Fitting a Minibinder to a Strand Edge and Its Neighboring Helices

An exposed strand edge needs backbone hydrogen bonds, while nonpolar helix faces need side chains that fit against them. A binder must supply both at this site on a Streptomyces mycothiol-dependent maleylpyruvate isomerase metal-binding domain-containing protein.

Target sequence: MTNMWPELVTEATDFSTSVLDKCADQDWLRPAGELEWSCYQTISHLSQAVFGYAGLLIAQPVDRWIGLRISVDDGTPPELAVEGLHIGGTLLASTIRTTGPEVRAFHPWGTADAAGFGAMGVVEVLLHSRDIAQTFGVEQPLPDELCRPTVERLFPDAPSGFRPAETLLWCTGRAALPGLGRQTDWRWYADVR

Starting 63-residue minibinder: MLRFNIEFFGMSPPQARRLLERMLEKARALGGDAKPEEFVEKALEKVDEYEDEEEKFFKVNLE

Predicted starting complex, target first:
């Protein structure tokens, strides 16, 4: 059993921060994609996710979050916010690399292992960066090689017969598929199977 | 000028220090890339400046 999740988190982080760098000169007070959140609120949430997942794997709580919240002030140069995200994704990847396969930690949607937190981190990084990128017209196709293992780990009931990136967008409520309407109440399965 | 905020709740400054020290170990394990290490070291410096060691809701600001 080979753990590829440190590399997958690193690749997702690099892909997403590269895309976000293309909109570093834009107005991040605007809503991110279809979200009610501004781009600043969205990258604050995203940074909280990657730093928080690292913290959860370090502290290994059974039945609660760790008491850590991240935010980026309105008016922050977006390139500095993107740098903060890159640091968080890098720390998450390092934490996963140094976490044994038997470690479990709390998530509200299931008790997860390091691979689970890696996959959840990949979803957060790819999809919320895409939400920001959509506002500025610079989103890029999600890499299938990142999406495939992520769908396999988090979405056991995902439809077959579609490209992994299209499948992940459907699984996360961002797009319809041929013959399948867009989801409104999606969840990932964090528990180890 | 405050750009990046870390809020701690349900943990004291000594508990936050302990979490950040373990994060610093992860940053140091990366080798070659100093930015994660510098970030965590700055956070530790700010937590260490907090004098009320029994406060369980506090915030540090990084630039």
């Amino acid at each position: 059993m080979t753990n590829m999740w440190p590399e997958l988190v690193t690749e997702a982080t690099d892909f997403s921060t590269s895309v976000l760098d293309k909109c570093a000169d834009q107005d991040w007070l605007r809503p991110a994609g279809e979200l009610e959140w501004s781009c600043y609120q969205t990258i604050s949430h995203l940074s909280q996710a990657v730093f928080g997942y690292a913290g959860l794997l370090i502290a290994q709580p059974v039945d609660r979050w760790i008491g850590l919240r991240i935010s980026v002030d309105d008016g922050t140069p977006p390139e500095l916010a993107v740098e903060g995200l890159h640091i968080g994704g890098t720390l998450l990847a390092s934490t996963i690399r140094t976490t044994g396969p038997e470690v479990r930690a709390f998530h509200p949607w299931g008790t997860a292992d390091a691979a689970g937190f890696g996959a959840m981190g990949v979803v957060e990084v790819l999809l919320h960066s895409r939400d920001i990128a959509q506002t500025f017209g610079v989103e890029q196709p999600l890499p299938d090689e990142l999406c495939r293992p992520t769908v396999e780990r988090l979405f056991p009931d995902a439809p077959s017969g579609f490209r992994p990136a299209e499948t992940l967008l459907w699984c996360t409520g961002r797009a319809a598929l041929p013959g399948l309407g867009r989801q409104t109440d999606w969840r990932w399965y964090a528990d180890v199977r | 000028m405050l750009r990046f905020n870390i809020e701690f709740f349900g943990m004291s400054p000594p508990q936050a220090r302990r979490l950040l020290e373990r994060m610093l170990e992860k940053a140091r394990a990366l080798g070659g890339d100093a930015k994660p290490e510098e970030f965590v070291e700055k956070a530790l410096e700010k937590v260490d400046e907090y004098e009320d060691e029994e406060e369980k809701f506090f915030k540090v600001n990084l630039e």

Nothing here has been assayed, and all structures and binding effects are model predictions.

Binder residues N5, E7 and F9 pair with the target backbone at S71, R69 and G67. The binder's first helix lies against target I58, and its second against target F51, I87 and L91. Each variant is made from, and compared with, the incumbent, meaning the best design so far.

With F4Y+P36E, predicted affinity holds steady. Binder Y4 keeps the phenylalanine's contacts with target I70, V72 and G84, reaches F51 and hydrogen-bonds to S47. In the second helix, E36 adds target I87 to proline's T90 and L91, while binder K35 loses its salt bridge to target E83. Gains and losses may cancel, and the starting design stays.

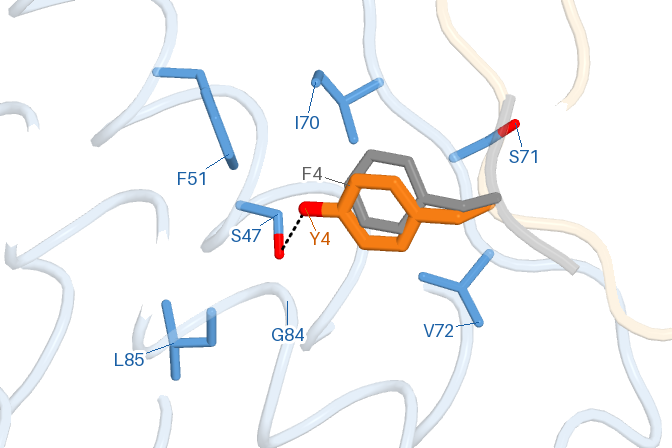
F4Y near target S47, F51 and I70, with the old side chain gray, the new one orange and target residues blue. The close-ups each come from a single predicted structure, whose polar contacts are dashed; a bond that most other predictions lack is treated as absent in the text.

In the R22Q+L30E variant, modelled binding is about as strong as the incumbent's. In the first helix, Q22 still touches target I58 but lacks arginine's hydrogen bond to its backbone. E30 trades leucine's contact with target T90 for a salt bridge to R97. The exchange brings no net benefit and is dropped.

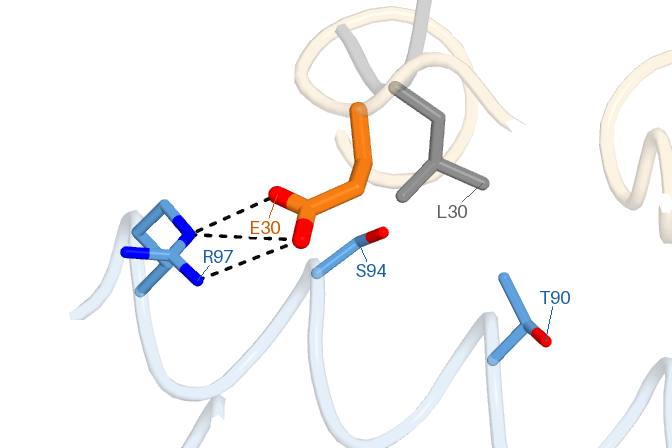
L30E with target T90, S94 and R97.

For N5L+L19Y, predicted association is strongly disfavored, and the binder cannot be placed reliably. Leucine cannot reproduce the side-chain hydrogen bonds from binder N5 to target S71 and D73, and tyrosine may be too bulky where binder L19 meets target I58. Either could be responsible.

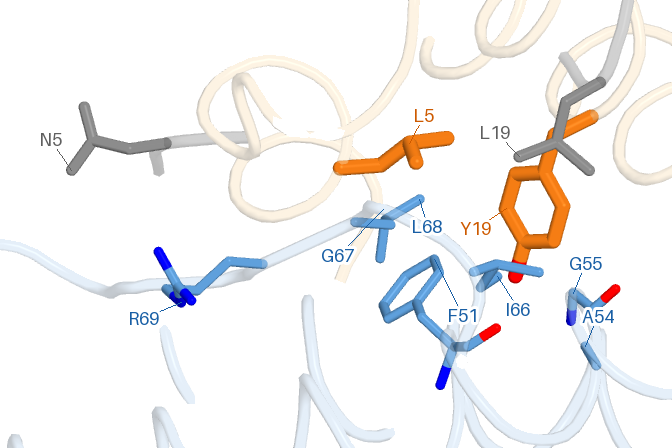
N5L+L19Y laid onto the incumbent's pose, near target F51, A54, G55 and I66 through R69.

With P36F+F39Y, computed affinity falls sharply. Binder F36 touches target I87 and L91 but gives up T90. Y39 loses phenylalanine's hold on target F51 and I87, perhaps because a hydroxyl suits that nonpolar patch poorly, though the added bulk at 36 could also displace the helix.

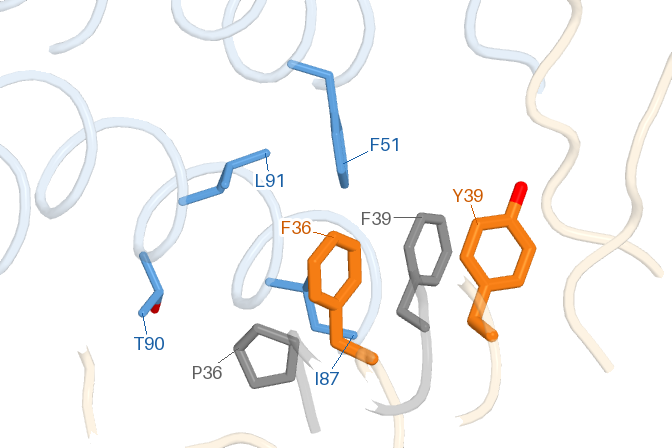
P36F+F39Y with target F51, I87, T90 and L91.

In the F9I+L30G variant, predicted binding is stronger. Binder I9 keeps the backbone bond to target G67 but releases L68, and isoleucine's branched side chain generally suits a strand. G30 gives up leucine's packing on target T90 and only grazes S94, while binder A34 settles against target H86 and I87. Less bulk may help the helices seat, but neither edit is tested alone. Both pass into the new incumbent.

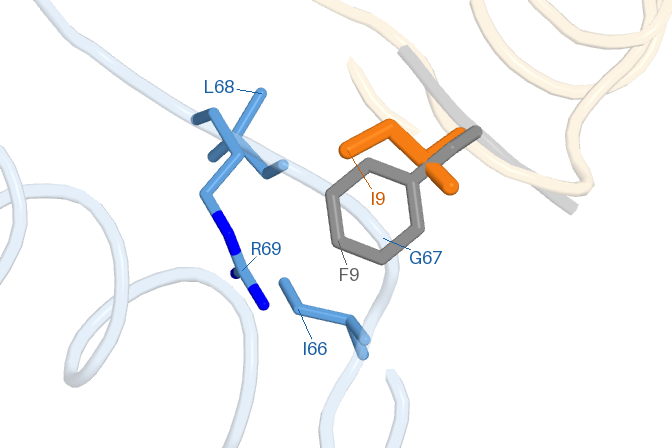
F9I beside target I66, G67, L68 and R69.

For F4Y+A27V, modelled association is disfavored. Binder Y4 again bonds to target S47. In the first helix, V27 presses on target L91, which alanine only brushed, and binder A34 loses target H86, I87 and T90. Since F4Y was tolerated earlier, crowding by valine is the likelier cause.

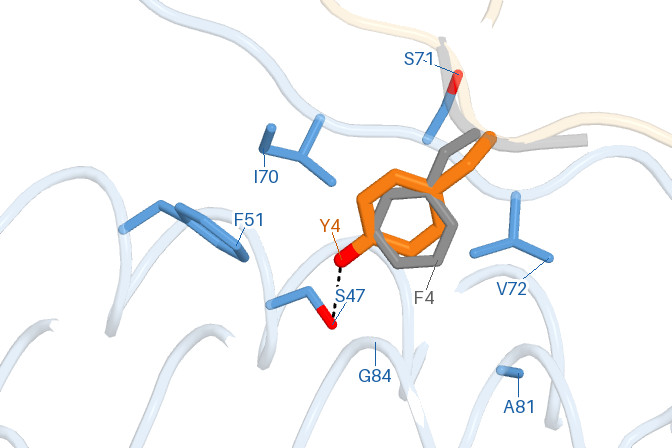
F4Y among target S47, F51, I70, V72 and G84.

With R3N+A34E, predicted affinity is essentially unchanged. Binder N3, in the opening loop, touches target T76 instead of making arginine's backbone bond to D73. E34 loses alanine's packing on target H86, I87 and T90, while binder K35 regains target E83 and I87, possibly compensating. The incumbent stays.

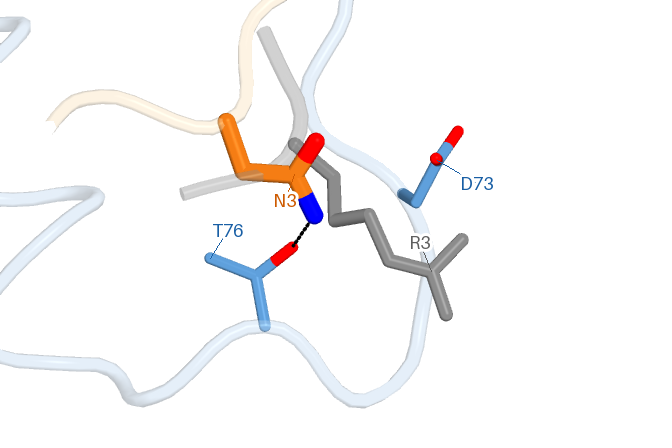
R3N beside target D73 and T76.

In the L2P+F39K variant, computed binding is weaker. Binder P2 keeps leucine's loop contact with target T76 and adds G75. K39 retains target I87 but loses F51, suggesting that a flexible, charged chain is a poor substitute for the ring.

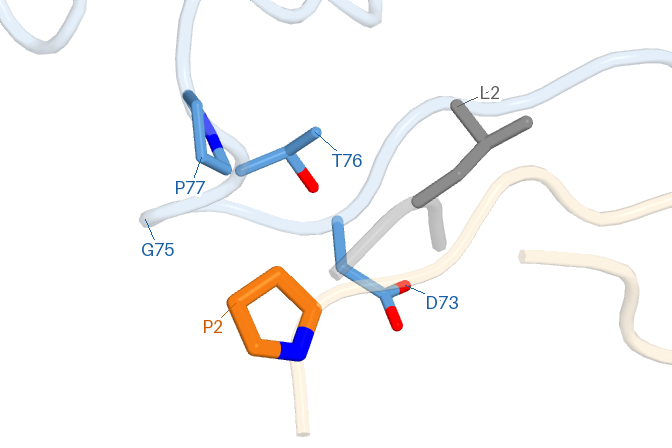
L2P near target D73, G75, T76 and P77, with the old binder laid onto the new pose.

For E7Y+F39N, predicted association is heavily disfavored. Binder Y7 preserves the backbone pairing with target R69 and packs against it, but removes a negative charge beside that arginine. Small, polar N39 touches target I87 without reaching F51, again leaving a nonpolar surface less covered.

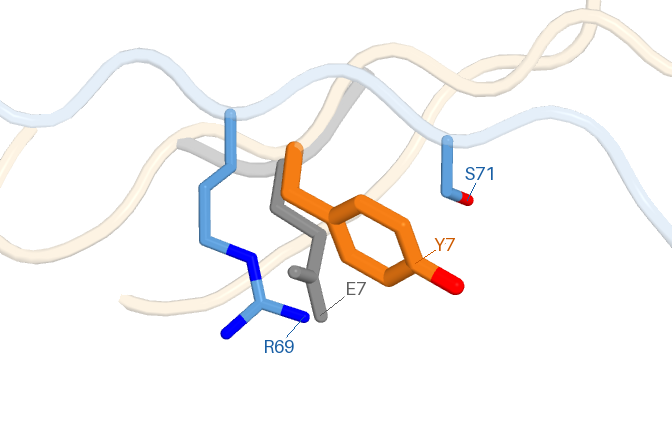
E7Y with target R69 and S71.

With A27F+G32S, modelled affinity drops steeply. Despite its size, binder F27 only skims target L91 and S94, as alanine did. Loop residue S32 loses glycine's faint contact with target T90, and binder A34 lifts away, as it did with A27V. Position 27 may lack room, although the loop edit could contribute.

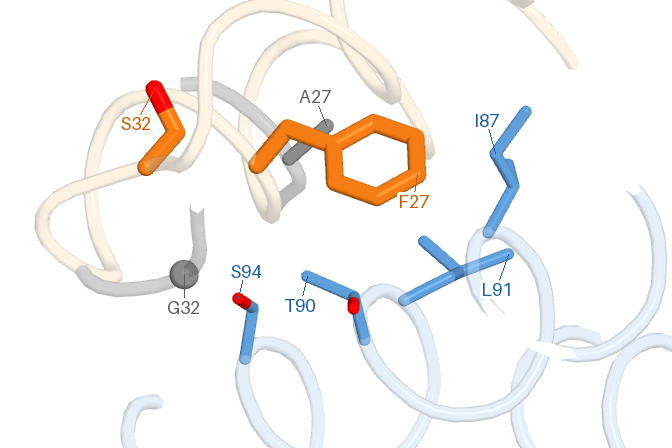
A27F+G32S near target I87, T90, L91 and S94.

In the I6Y+F39L variant, predicted binding is weaker. Binder Y6 still meets target I70 from the strand, and L39 still meets target F51 and I87. These unchanged partners do not explain the loss, which may reflect a poorer fit at either position.

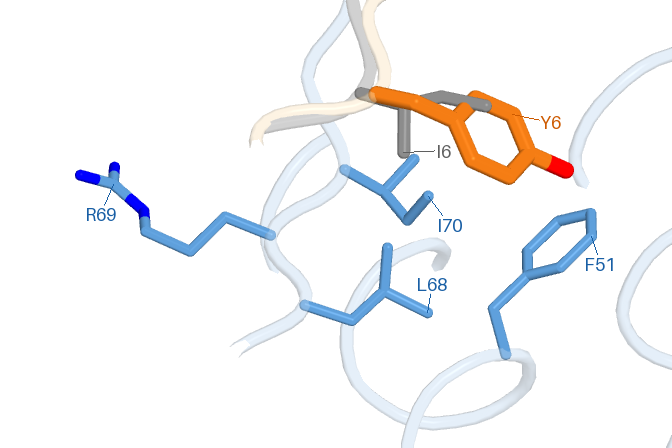
I6Y with target F51, L68, R69 and I70.

For R3T+F4A, computed association is on par with the incumbent's. Binder T3 loses the backbone bond to target D73, and A4 surrenders the ring's packing on target S47, I70, V72 and G84. Binder K35 and P36 gain contact with target I87, but why so much lost packing costs so little is unclear. Neither edit is kept.

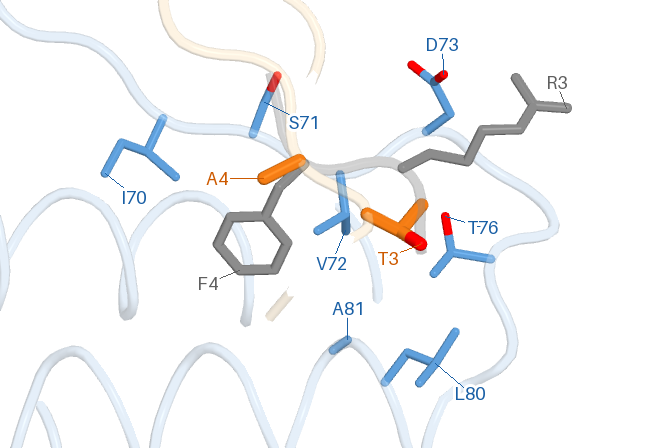
R3T+F4A near target I70 through D73, T76 and L80.

With M1L+A34S, predicted affinity holds steady. Terminal binder residue L1 loses methionine's slight touch on target T76, and S34 leaves target H86, I87 and T90. As with A34E, binder K35 recovers target E83 and I87, so alanine's packing appears replaceable. The incumbent remains.

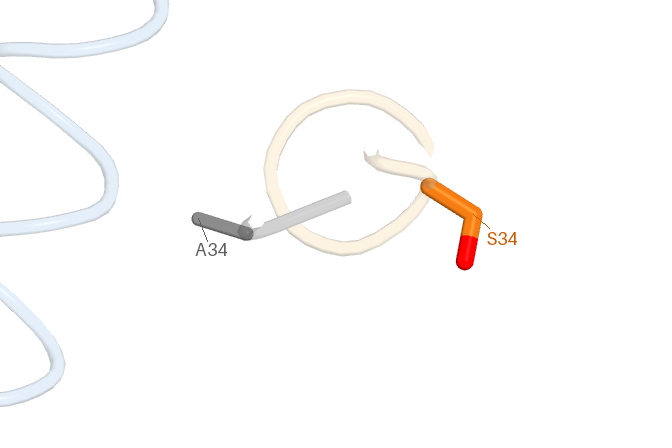
A34S, with the old binder laid onto the new pose and no target residue close enough to draw.

In the F8L+G31T variant, modelled binding is weaker. Binder L8 packs on target L68 from the strand, as phenylalanine did, and loop residue T31 loses only glycine's light touch on target S94. The contacts explain little, though leucine offers less surface and threonine restricts the backbone more than glycine.

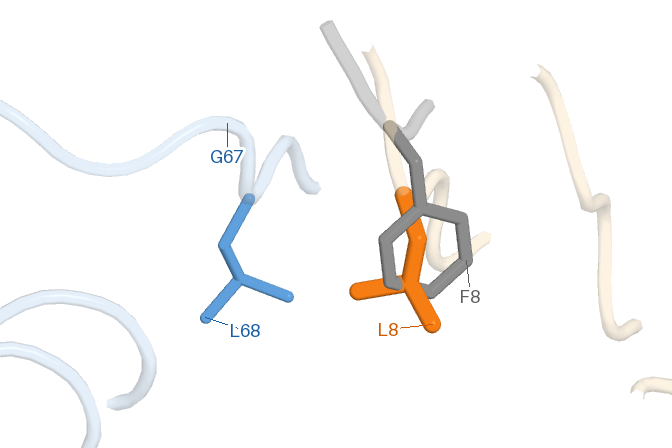
F8L beside target G67 and L68.

For K35S+L62V, predicted association is favored. Binder K35 has no stable target contact in the incumbent, and S35 merely brushes target H86 and I87. Position 62, on the binder's second strand, has no lasting target contact before or after. Elsewhere, binder M23 gains target L91, while binder D33 and the G30 backbone hydrogen-bond to target H86 and R97, respectively. Some other contacts lapse, and the benefit seems indirect. Both edits enter the incumbent.

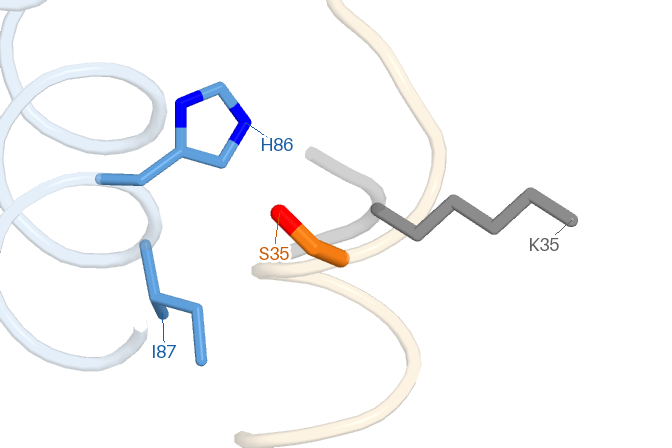
K35S near target H86 and I87.

With K26R+G32R, computed affinity stays about level. In the first helix, R26 keeps lysine's packing on target I58 and T95 and hydrogen-bonds to T95, T98 and T99. R32 replaces glycine's glancing contacts with a salt bridge to target D14 and hydrogen bonds to H86 and T90. The cost of ordering and desolvating arginines may offset these bonds, and neither edit is retained.

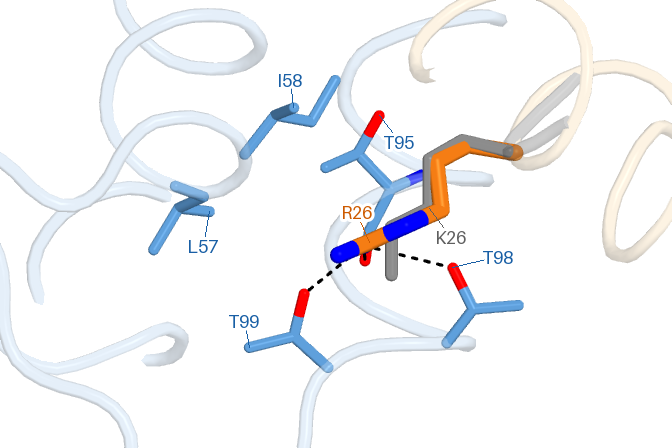
K26R with target L57, I58, T95, T98 and T99.

The best design overall carries F9I+L30G+K35S+L62V and is predicted to bind better than the start, with a confidently modelled interface.

Final sequence: MLRFNIEFIGMSPPQARRLLERMLEKARAGGGDASPEEFVEKALEKVDEYEDEEEKFFKVNVE

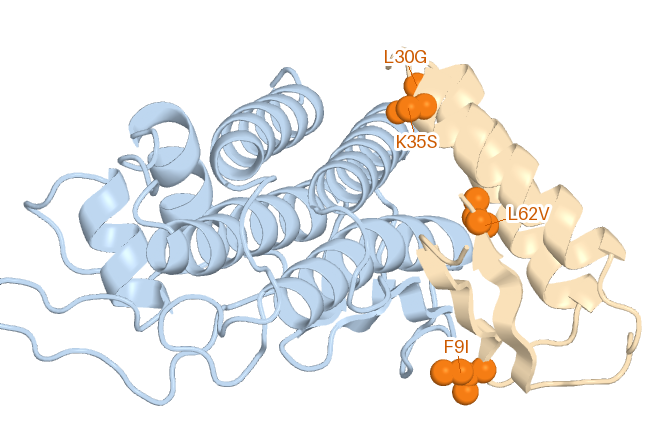
The final complex, with the target pale blue, the binder pale orange and side chains that differ from the start as orange spheres.

For this target, the predictions favor a binder strand that pairs through N5, E7 and I9 with target S71, R69 and G67, with nonpolar I6 and F8 covering target I70 and L68. Position 4 is more forgiving. In the helices, binder L19, M23 and K26 lie against target I58, and P36 against target T90 and L91. Phenylalanine appears preferred at binder position 39, over target F51 and I87, since every variant replacing it fares worse, though each carries a second edit.

The predictions also favor keeping alanine at binder position 27 and retaining I9 with G30 and S35 with V62. They argue against bulk at 27, polar replacements at 39, and assuming that extra hydrogen bonds or salt bridges will by themselves strengthen binding.